# Editing a nanobody against a plasmid stabilization protein

A leucine flanked by acidic side chains marks this site on a plasmid stabilization protein from Myxococcota. The surface around it is mostly helical and mixes nonpolar residues with negative charges.

Target sequence, possibly a single domain: MRVVVLDEADAELTAAADWYEQEREGLGDDLLAETDRVLNAIASSPTTWPLVPGSKVVRRFLFTRFPYVAYFVIRDEHALVLAFGHTSRRPGYWRNRLK

Starting nanobody (VHH): EVQLVESGGGLVQPGGSLRLSCAASGFIFVLYWMSWVRQAPGKGLEWVAVISQISGTADYVDSVKGRFTISRDNAKKSLYLQMNSLRAEDTAVYYCARNAPNDLDIGIPTIDVRGQGTLVTVSS

Folding the sequences together gives this model.
Amino acid sequence: MRVVVLDEADAELTAAADWYEQEREGLGDDLLAETDRVLNAIASSPTTWPLVPGSKVVRRFLFTRFPYVAYFVIRDEHALVLAFGHTSRRPGYWRNRLK
Amino acid sequence: EVQLVESGGGLVQPGGSLRLSCAASGFIFVLYWMSWVRQAPGKGLEWVAVISQISGTADYVDSVKGRFTISRDNAKKSLYLQMNSLRAEDTAVYYCARNAPNDLDIGIPTIDVRGQGTLVTVSS
Repeated sequence: MRVVVLDEADAELTAAADWYEQEREGLGDDLLAETDRVLNAIASSPTTWPLVPGSKVVRRFLFTRFPYVAYFVIRDEHALVLAFGHTSRRPGYWRNRLK
Repeated sequence: EVQLVESGGGLVQPGGSLRLSCAASGFIFVLYWMSWVRQAPGKGLEWVAVISQISGTADYVDSVKGRFTISRDNAKKSLYLQMNSLRAEDTAVYYCARNAPNDLDIGIPTIDVRGQGTLVTVSS
């Protein structure tokens, strides 16, 4: 299944990668490598990942090495990534991106 | 709807400088290595420079080393080529290009998307 990423999610990922790379050389690259694995996993098996508690449509994919979560929905022809959110963010902060 | 749109080409005298820009859209820019390639009149495509995703590691074809600098701005989804000490043999159409995934090997990068190009003419 094709994966599409909202501009807001792209901006979140870009900012996170830049922040980690400034903290230690190579950490930004490591985050991006895990992001690629996450997006490939979503593309390969989009319906196998848990729903966000209280949602009928939004799924979540927890990163293993970083405190980040990919939030996504399944559309007819693609998976749509709404957010890459730090685990400390308020639950559901991405809800207004469901347009 | 991946798009790469180049700008900044023009006519310049030998020894002059020019800065090319590329605006990217339709894909997650930070996830890709990016390249500049060029095509001189009547010639094939030549790889010019490549830059990594976030760390900024760059490599160049020997003929431009020390004269050209590739850079990127991930927040603006933009790729740049600063060209100094231009020579007549640098005359070409310059293309912004996205490297294919898994293009981490040393050597000529595999290009999966390129733009329409911007013409650089170096002439007296």

All structures and outcomes here are predicted by computation, and none has been checked in the laboratory. Numbering is sequential along each chain and follows no antibody scheme.

That leucine is target L32. In the starting design, binder V30 and L31 in CDR1 rest against it and target L13, while binder I28 meets target V5. Binder I54 in CDR2 lies against the helices, and framework K77 forms a salt bridge with target D10. Each mutant is made from the running best and compared with it.

## Mutant 1: S55Y

Binder S55 in CDR2 only grazes target E21 and D29. What happens when a bulky tyrosine takes its place?

Result: The mutant ranks lower, and the starting design remains the running best. Its pose is too uncertain to assign contacts, though the ring may be hard to fit beside these acidic residues.

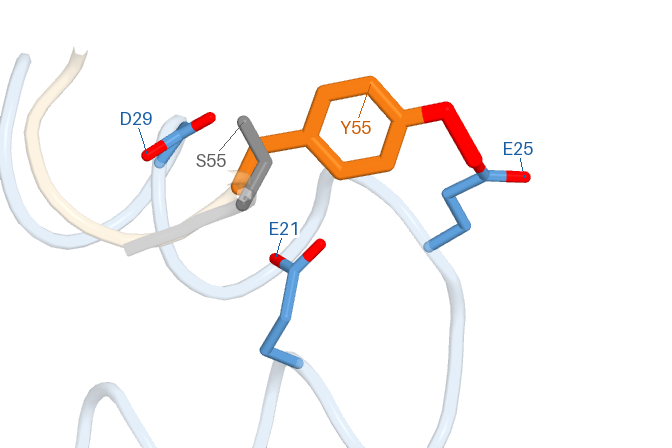
Binder edit S55Y near target E21, E25 and D29, with the old side chain gray, the new one orange and target residues blue. Here and below, any dashes link polar atoms that lie close in one sampled model; the discussion ignores those that don't recur across predictions.

## Mutant 2: I28Y

Binder I28 rests on V5, in a strand of the target. How does an aromatic side chain compare?

Result: Predicted affinity decreases, so isoleucine stays. No reliable pose emerges, but tyrosine is plausibly too large for this spot.

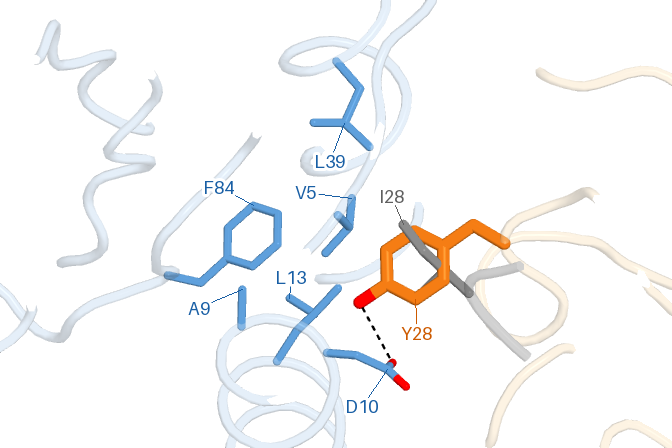
Binder edit I28Y with target V5, A9, D10, L13, L39 and F84.

## Mutant 3: T57K and I108K

Neither binder T57 in CDR2 nor I108 in CDR3 touches the target consistently. What does lysine at both positions do?

Result: The predicted effect is positive, and both edits enter the running best. Neither lysine makes a steady contact in this model. Added positive charge may suit the acidic site from a distance, but neither edit can be credited alone.

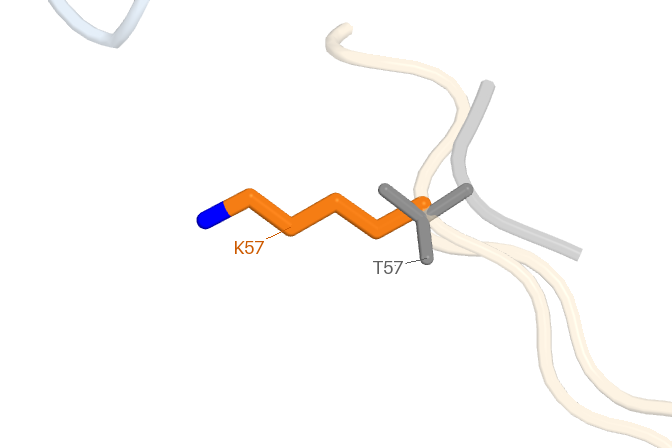
Binder edit T57K, with no target residue near enough to draw.

## Mutant 4: F27R and I54H

Binder F27 in CDR1 brushes target D10. Binder I54 lies against target A17, D18, E21, G28, D29 and L32, and its backbone hydrogen-bonds to D29. How do arginine at 27 and histidine at 54 fare?

Result: This mutant ranks far lower and is dropped. It cannot be placed on the target with confidence, so contacts do not show which edit is responsible.

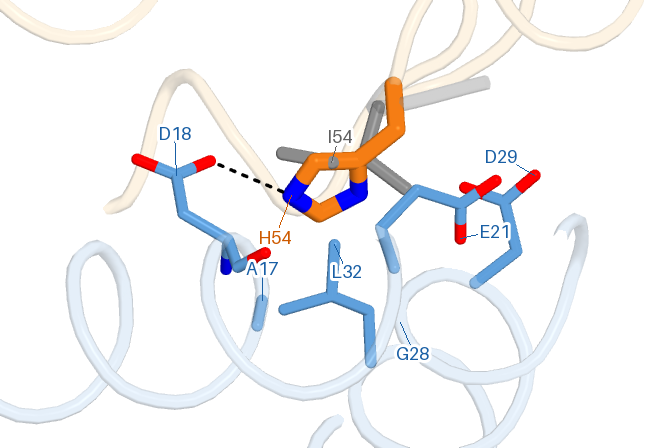
Binder edit I54H with target A17, D18, E21, G28, D29 and L32.

## Mutant 5: I28K and Q53V

Binder I28 contacts target V5, and binder Q53 in CDR2 leans on target L32. What follows from a charged lysine at 28 and a short, nonpolar valine at 53?

Result: Predicted affinity is much lower, and neither edit is kept. The pose is uncertain. A charge beside nonpolar V5 could be costly, although the valine may also contribute.

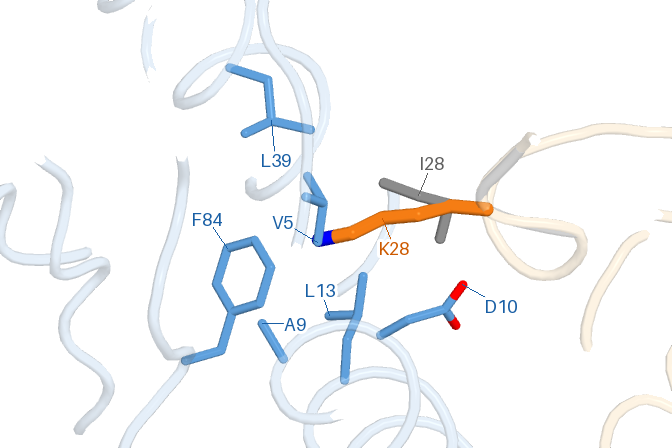
Binder edit I28K, laid onto the earlier design's pose, with target V5, A9, D10, L13, L39 and F84.

## Mutant 6: I54A

Binder I54 spans target A17, D18 and E21 on one side and G28, D29 and L32 on the other. What if it shrinks to alanine?

Result: The edit is predicted to improve binding greatly and joins the running best. A54 still meets A17, E21 and G28 and keeps the backbone hydrogen bond to D29. A methyl group probably lets the loop settle against the helices without crowding their acidic side chains.

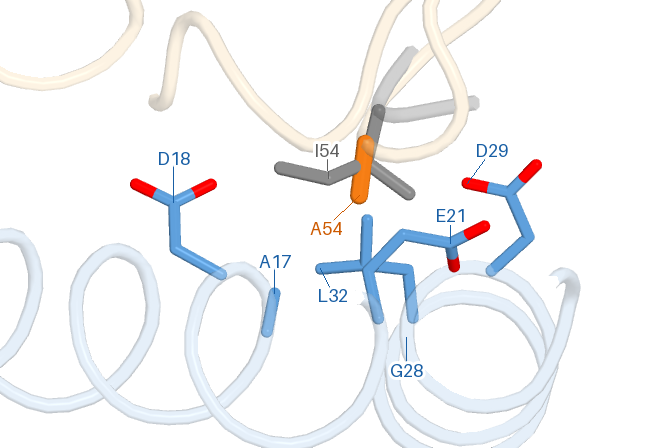
Binder edit I54A with target A17, D18, E21, G28, D29 and L32.

## Mutant 7: Q53R

Binder Q53 is a neutral side chain lying against target L32. How does a longer, positively charged arginine compare?

Result: Predicted affinity increases, and R53 is carried forward. It keeps the L32 contact and adds a salt bridge to target D36, about one helical turn away. Arginine seems to suit both, with a hydrocarbon stem for the leucine and a charged tip for the aspartate.

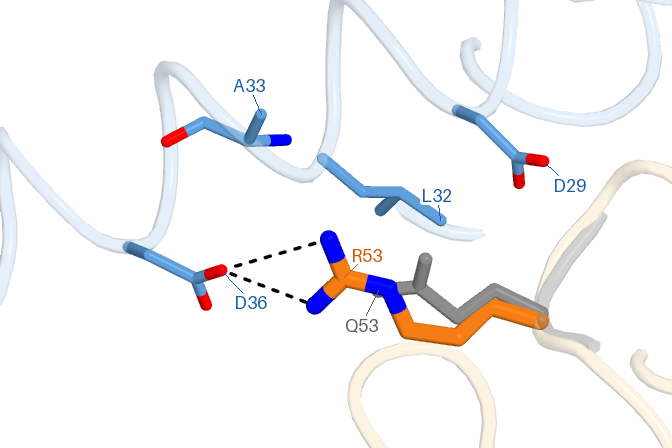
Binder edit Q53R with target D29, L32, A33 and D36.

## Mutant 8: F27H and I28N

In the running best, binder F27 skims target D10, while binder I28 rests on both V5 and D10. What do the more polar histidine and asparagine bring?

Result: The predicted effect is strongly negative, and both edits are set aside. N28 keeps those contacts and hydrogen-bonds to D10, while H27 has no lasting contact. Binder S52, R53 and G56 gain hydrogen bonds to target D29, but S55 loses its backbone bond there, and binder L31 parts from target L32 and T35. The new polar contacts apparently cannot offset lost packing or the removal of F27.

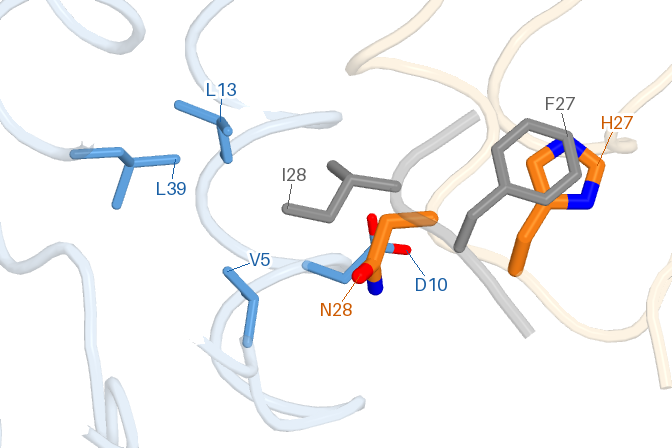
Binder edits I28N and F27H with target V5, D10, L13 and L39.

## Mutant 9: F27L and S55Y

Binder S55 now hydrogen-bonds to target D29 through its backbone and side chain, while binder F27 just reaches target D10. How does leucine at 27 with tyrosine at 55 rank?

Result: It ranks far lower, leaving the running best unchanged. L27 still grazes D10, but Y55 gives up the D29 bonds and only brushes target E21. A salt bridge from binder K57 to target E25, present in the running best, also disappears. Tyrosine likely bears some of the cost, since it ranks lower alone in mutant 1.

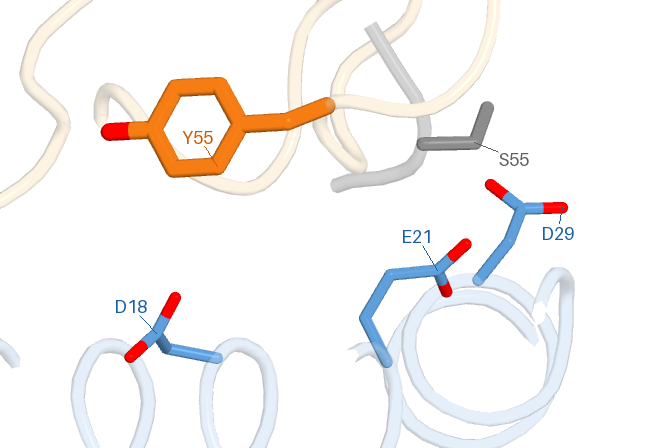
Binder edit S55Y with target D18, E21 and D29.

## Mutant 10: F27W and L31I

Binder L31 nestles against target L13, L32 and T35, and binder F27 lightly touches target D10. What comes of tryptophan at 27 and isoleucine at 31?

Result: The pair is predicted to impair binding severely and is discarded. W27 remains marginal at D10, while I31 only skims L13 and L32 and loses T35. Branching closer to the backbone may spoil the fit, though the tryptophan's share is unknown.

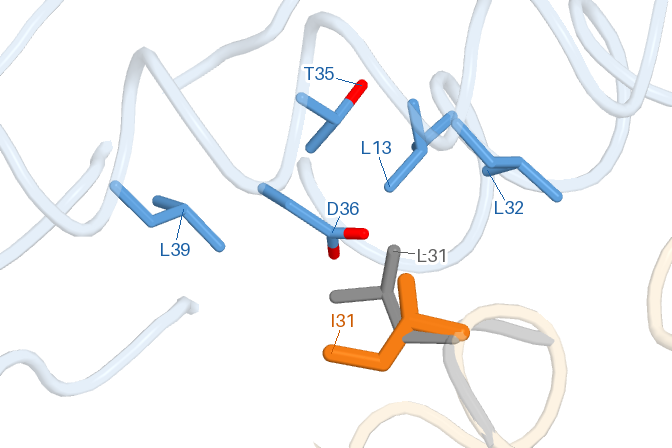
Binder edit L31I with target L13, L32, T35, D36 and L39.

## Mutant 11: A54V

Binder A54 sits against target E21 and G28, with its backbone bonded to D29. Where does valine, between alanine and isoleucine in size, fall?

Result: Predicted affinity is lower, so alanine stays. V54 also reaches target A17, D18, D29 and L32, but the backbone bonds from binder positions 54 and 55 to D29 vanish, as does the K57 salt bridge. Extra bulk probably shifts the loop away from its polar partners.

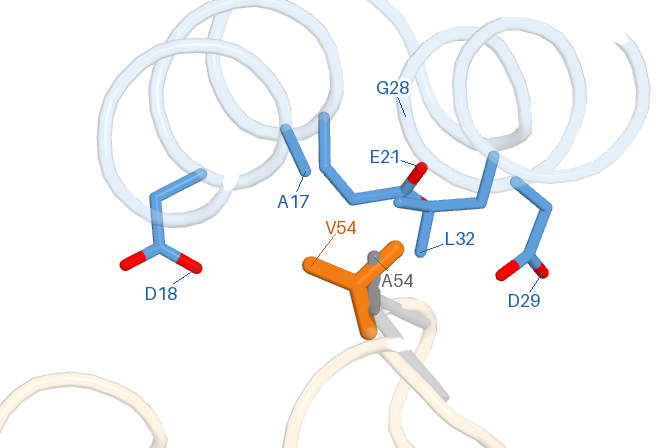
Binder edit A54V with target A17, D18, E21, G28, D29 and L32.

## Mutant 12: F27K and K57R

Binder F27 grazes target D10, and binder K57 pairs with E25 in a target loop. What is the effect of lysine at 27 and arginine at 57?

Result: Predicted affinity decreases sharply, and the running best stands. K27 forms a salt bridge with target D7 and a hydrogen bond to the backbone of V5, whereas R57 leaves E25 and merely brushes D29. Binder I28 trades packing on D10 for a backbone bond, and binder V30 loses target T14. At D29, binder S52 and R53 gain hydrogen bonds as S55 loses its backbone bond. Either edit might cause this rearrangement.

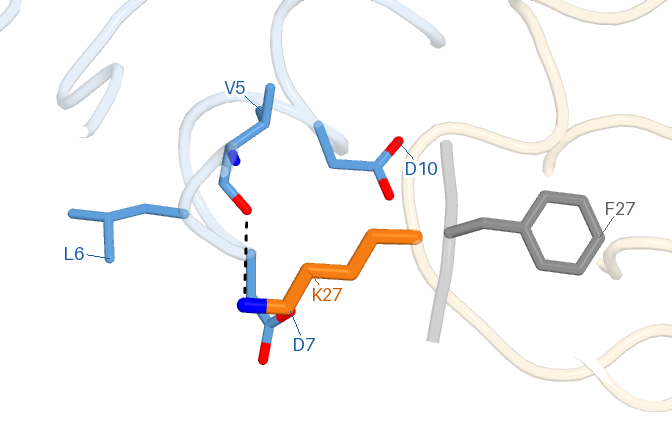
Binder edit F27K with target V5, L6, D7 and D10.

## Mutant 13: F29R

Binder F29 in CDR1 makes only glancing contact with target D10. What does an arginine do near this acidic residue?

Result: The mutant ranks much lower, so F29 is retained. R29 finds no steady partner on the target. Contacts do not explain so large a drop; the phenylalanine may support the shape of CDR1.

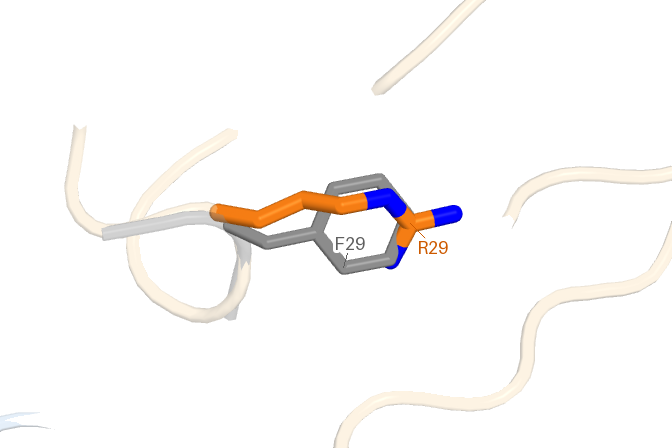
Binder edit F29R, with no target residue close enough to show.

## Mutant 14: R53P

Binder R53 lies along target L32 and pairs with D36. How does proline, which stiffens the backbone, perform here?

Result: Predicted affinity is far lower, and arginine stays. P53 scarcely reaches target D29 and L32, and the D36 salt bridge is gone. Binder K57 also loses target E25, and binder I28 loses target D10, suggesting that proline disturbs the wider fit as well as removing a charge.

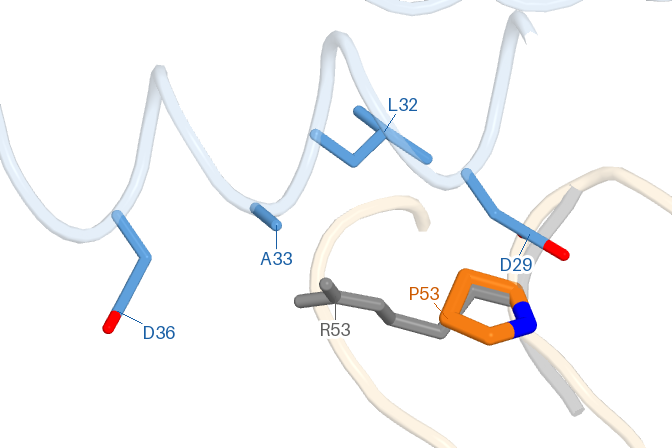
Binder edit R53P with target D29, L32, A33 and D36.

## Mutant 15: I28Y

Binder I28 contacts target V5 and D10. How does tyrosine fare now that CDR2 and CDR3 carry edits?

Result: The predicted effect is strongly negative, and the edit is dropped. Y28 keeps both contacts and hydrogen-bonds to the backbone of V5. However, binder L31 loses target L32 and T35, and the K57 salt bridge breaks. The ring seems to fit only by displacing other parts of the binder.

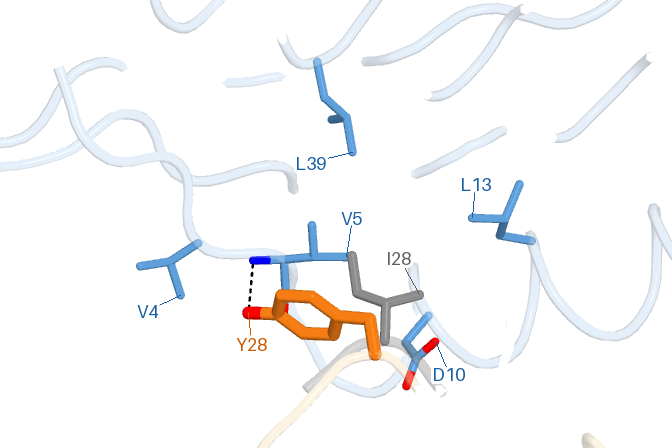
Binder edit I28Y with target V4, V5, D10, L13 and L39.

## Mutant 16: W33V

Binder W33 in CDR1 has no consistent contact with the target. What happens when its large ring gives way to valine?

Result: Predicted affinity is about the same, and the running best keeps W33. V33 makes no steady contact either, so the interface appears to depend little on this ring.

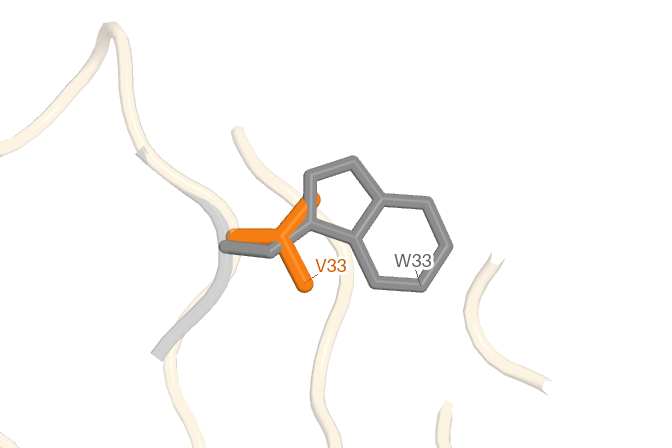
Binder edit W33V, with no target residue near enough to draw.

## Mutant 17: I28L

Binder I28 rests against target V5 and D10. What does leucine, equal in size but differently branched, change?

Result: The predicted effect is roughly neutral, and I28 stays. L28 meets the same target residues, which suggests that size and nonpolar character matter more here than branching.

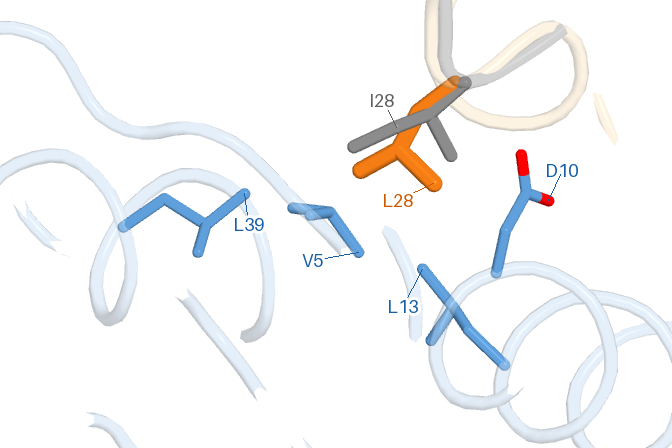
Binder edit I28L with target V5, D10, L13 and L39.

## The design with Q53R, I54A, T57K and I108K

Mutant 7 is the overall best. It ranks far higher than the starting design, and its interface is predicted with confidence.

Final sequence: EVQLVESGGGLVQPGGSLRLSCAASGFIFVLYWMSWVRQAPGKGLEWVAVISRASGKADYVDSVKGRFTISRDNAKKSLYLQMNSLRAEDTAVYYCARNAPNDLDIGKPTIDVRGQGTLVTVSS

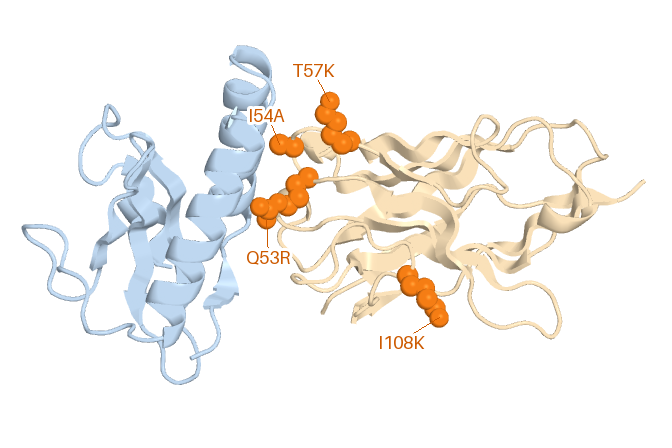
The whole final complex, with the target pale blue, the binder pale orange and the side chains that differ from the start as orange spheres.

## What this target wants from a binder

In CDR1, the predictions favor medium-sized aliphatic side chains: isoleucine or leucine at 28 against target V5 and D10, and leucine at 31 against target L13, L32 and T35. Binder V30 on target L13, T14 and L32, and binder K77 paired with target D10, also carry the interface, although neither is varied.

In CDR2, they favor small residues flanked by positive charges. Alanine at 54 fits close to target G28 and, with serine at 55, hydrogen-bonds to target D29. Arginine at 53 reaches target D36, and lysine at 57 reaches target E25, though its benefit is never separated from that of I108K.

The predictions disfavor bulk at binder positions 54 and 55, tyrosine at 28, arginine at 29 and proline at 53. Keeping binder F27 is prudent, since every mutant replacing it ranks far lower, although each also carries another edit. A new hydrogen bond or salt bridge looks most useful when the existing packing stays intact.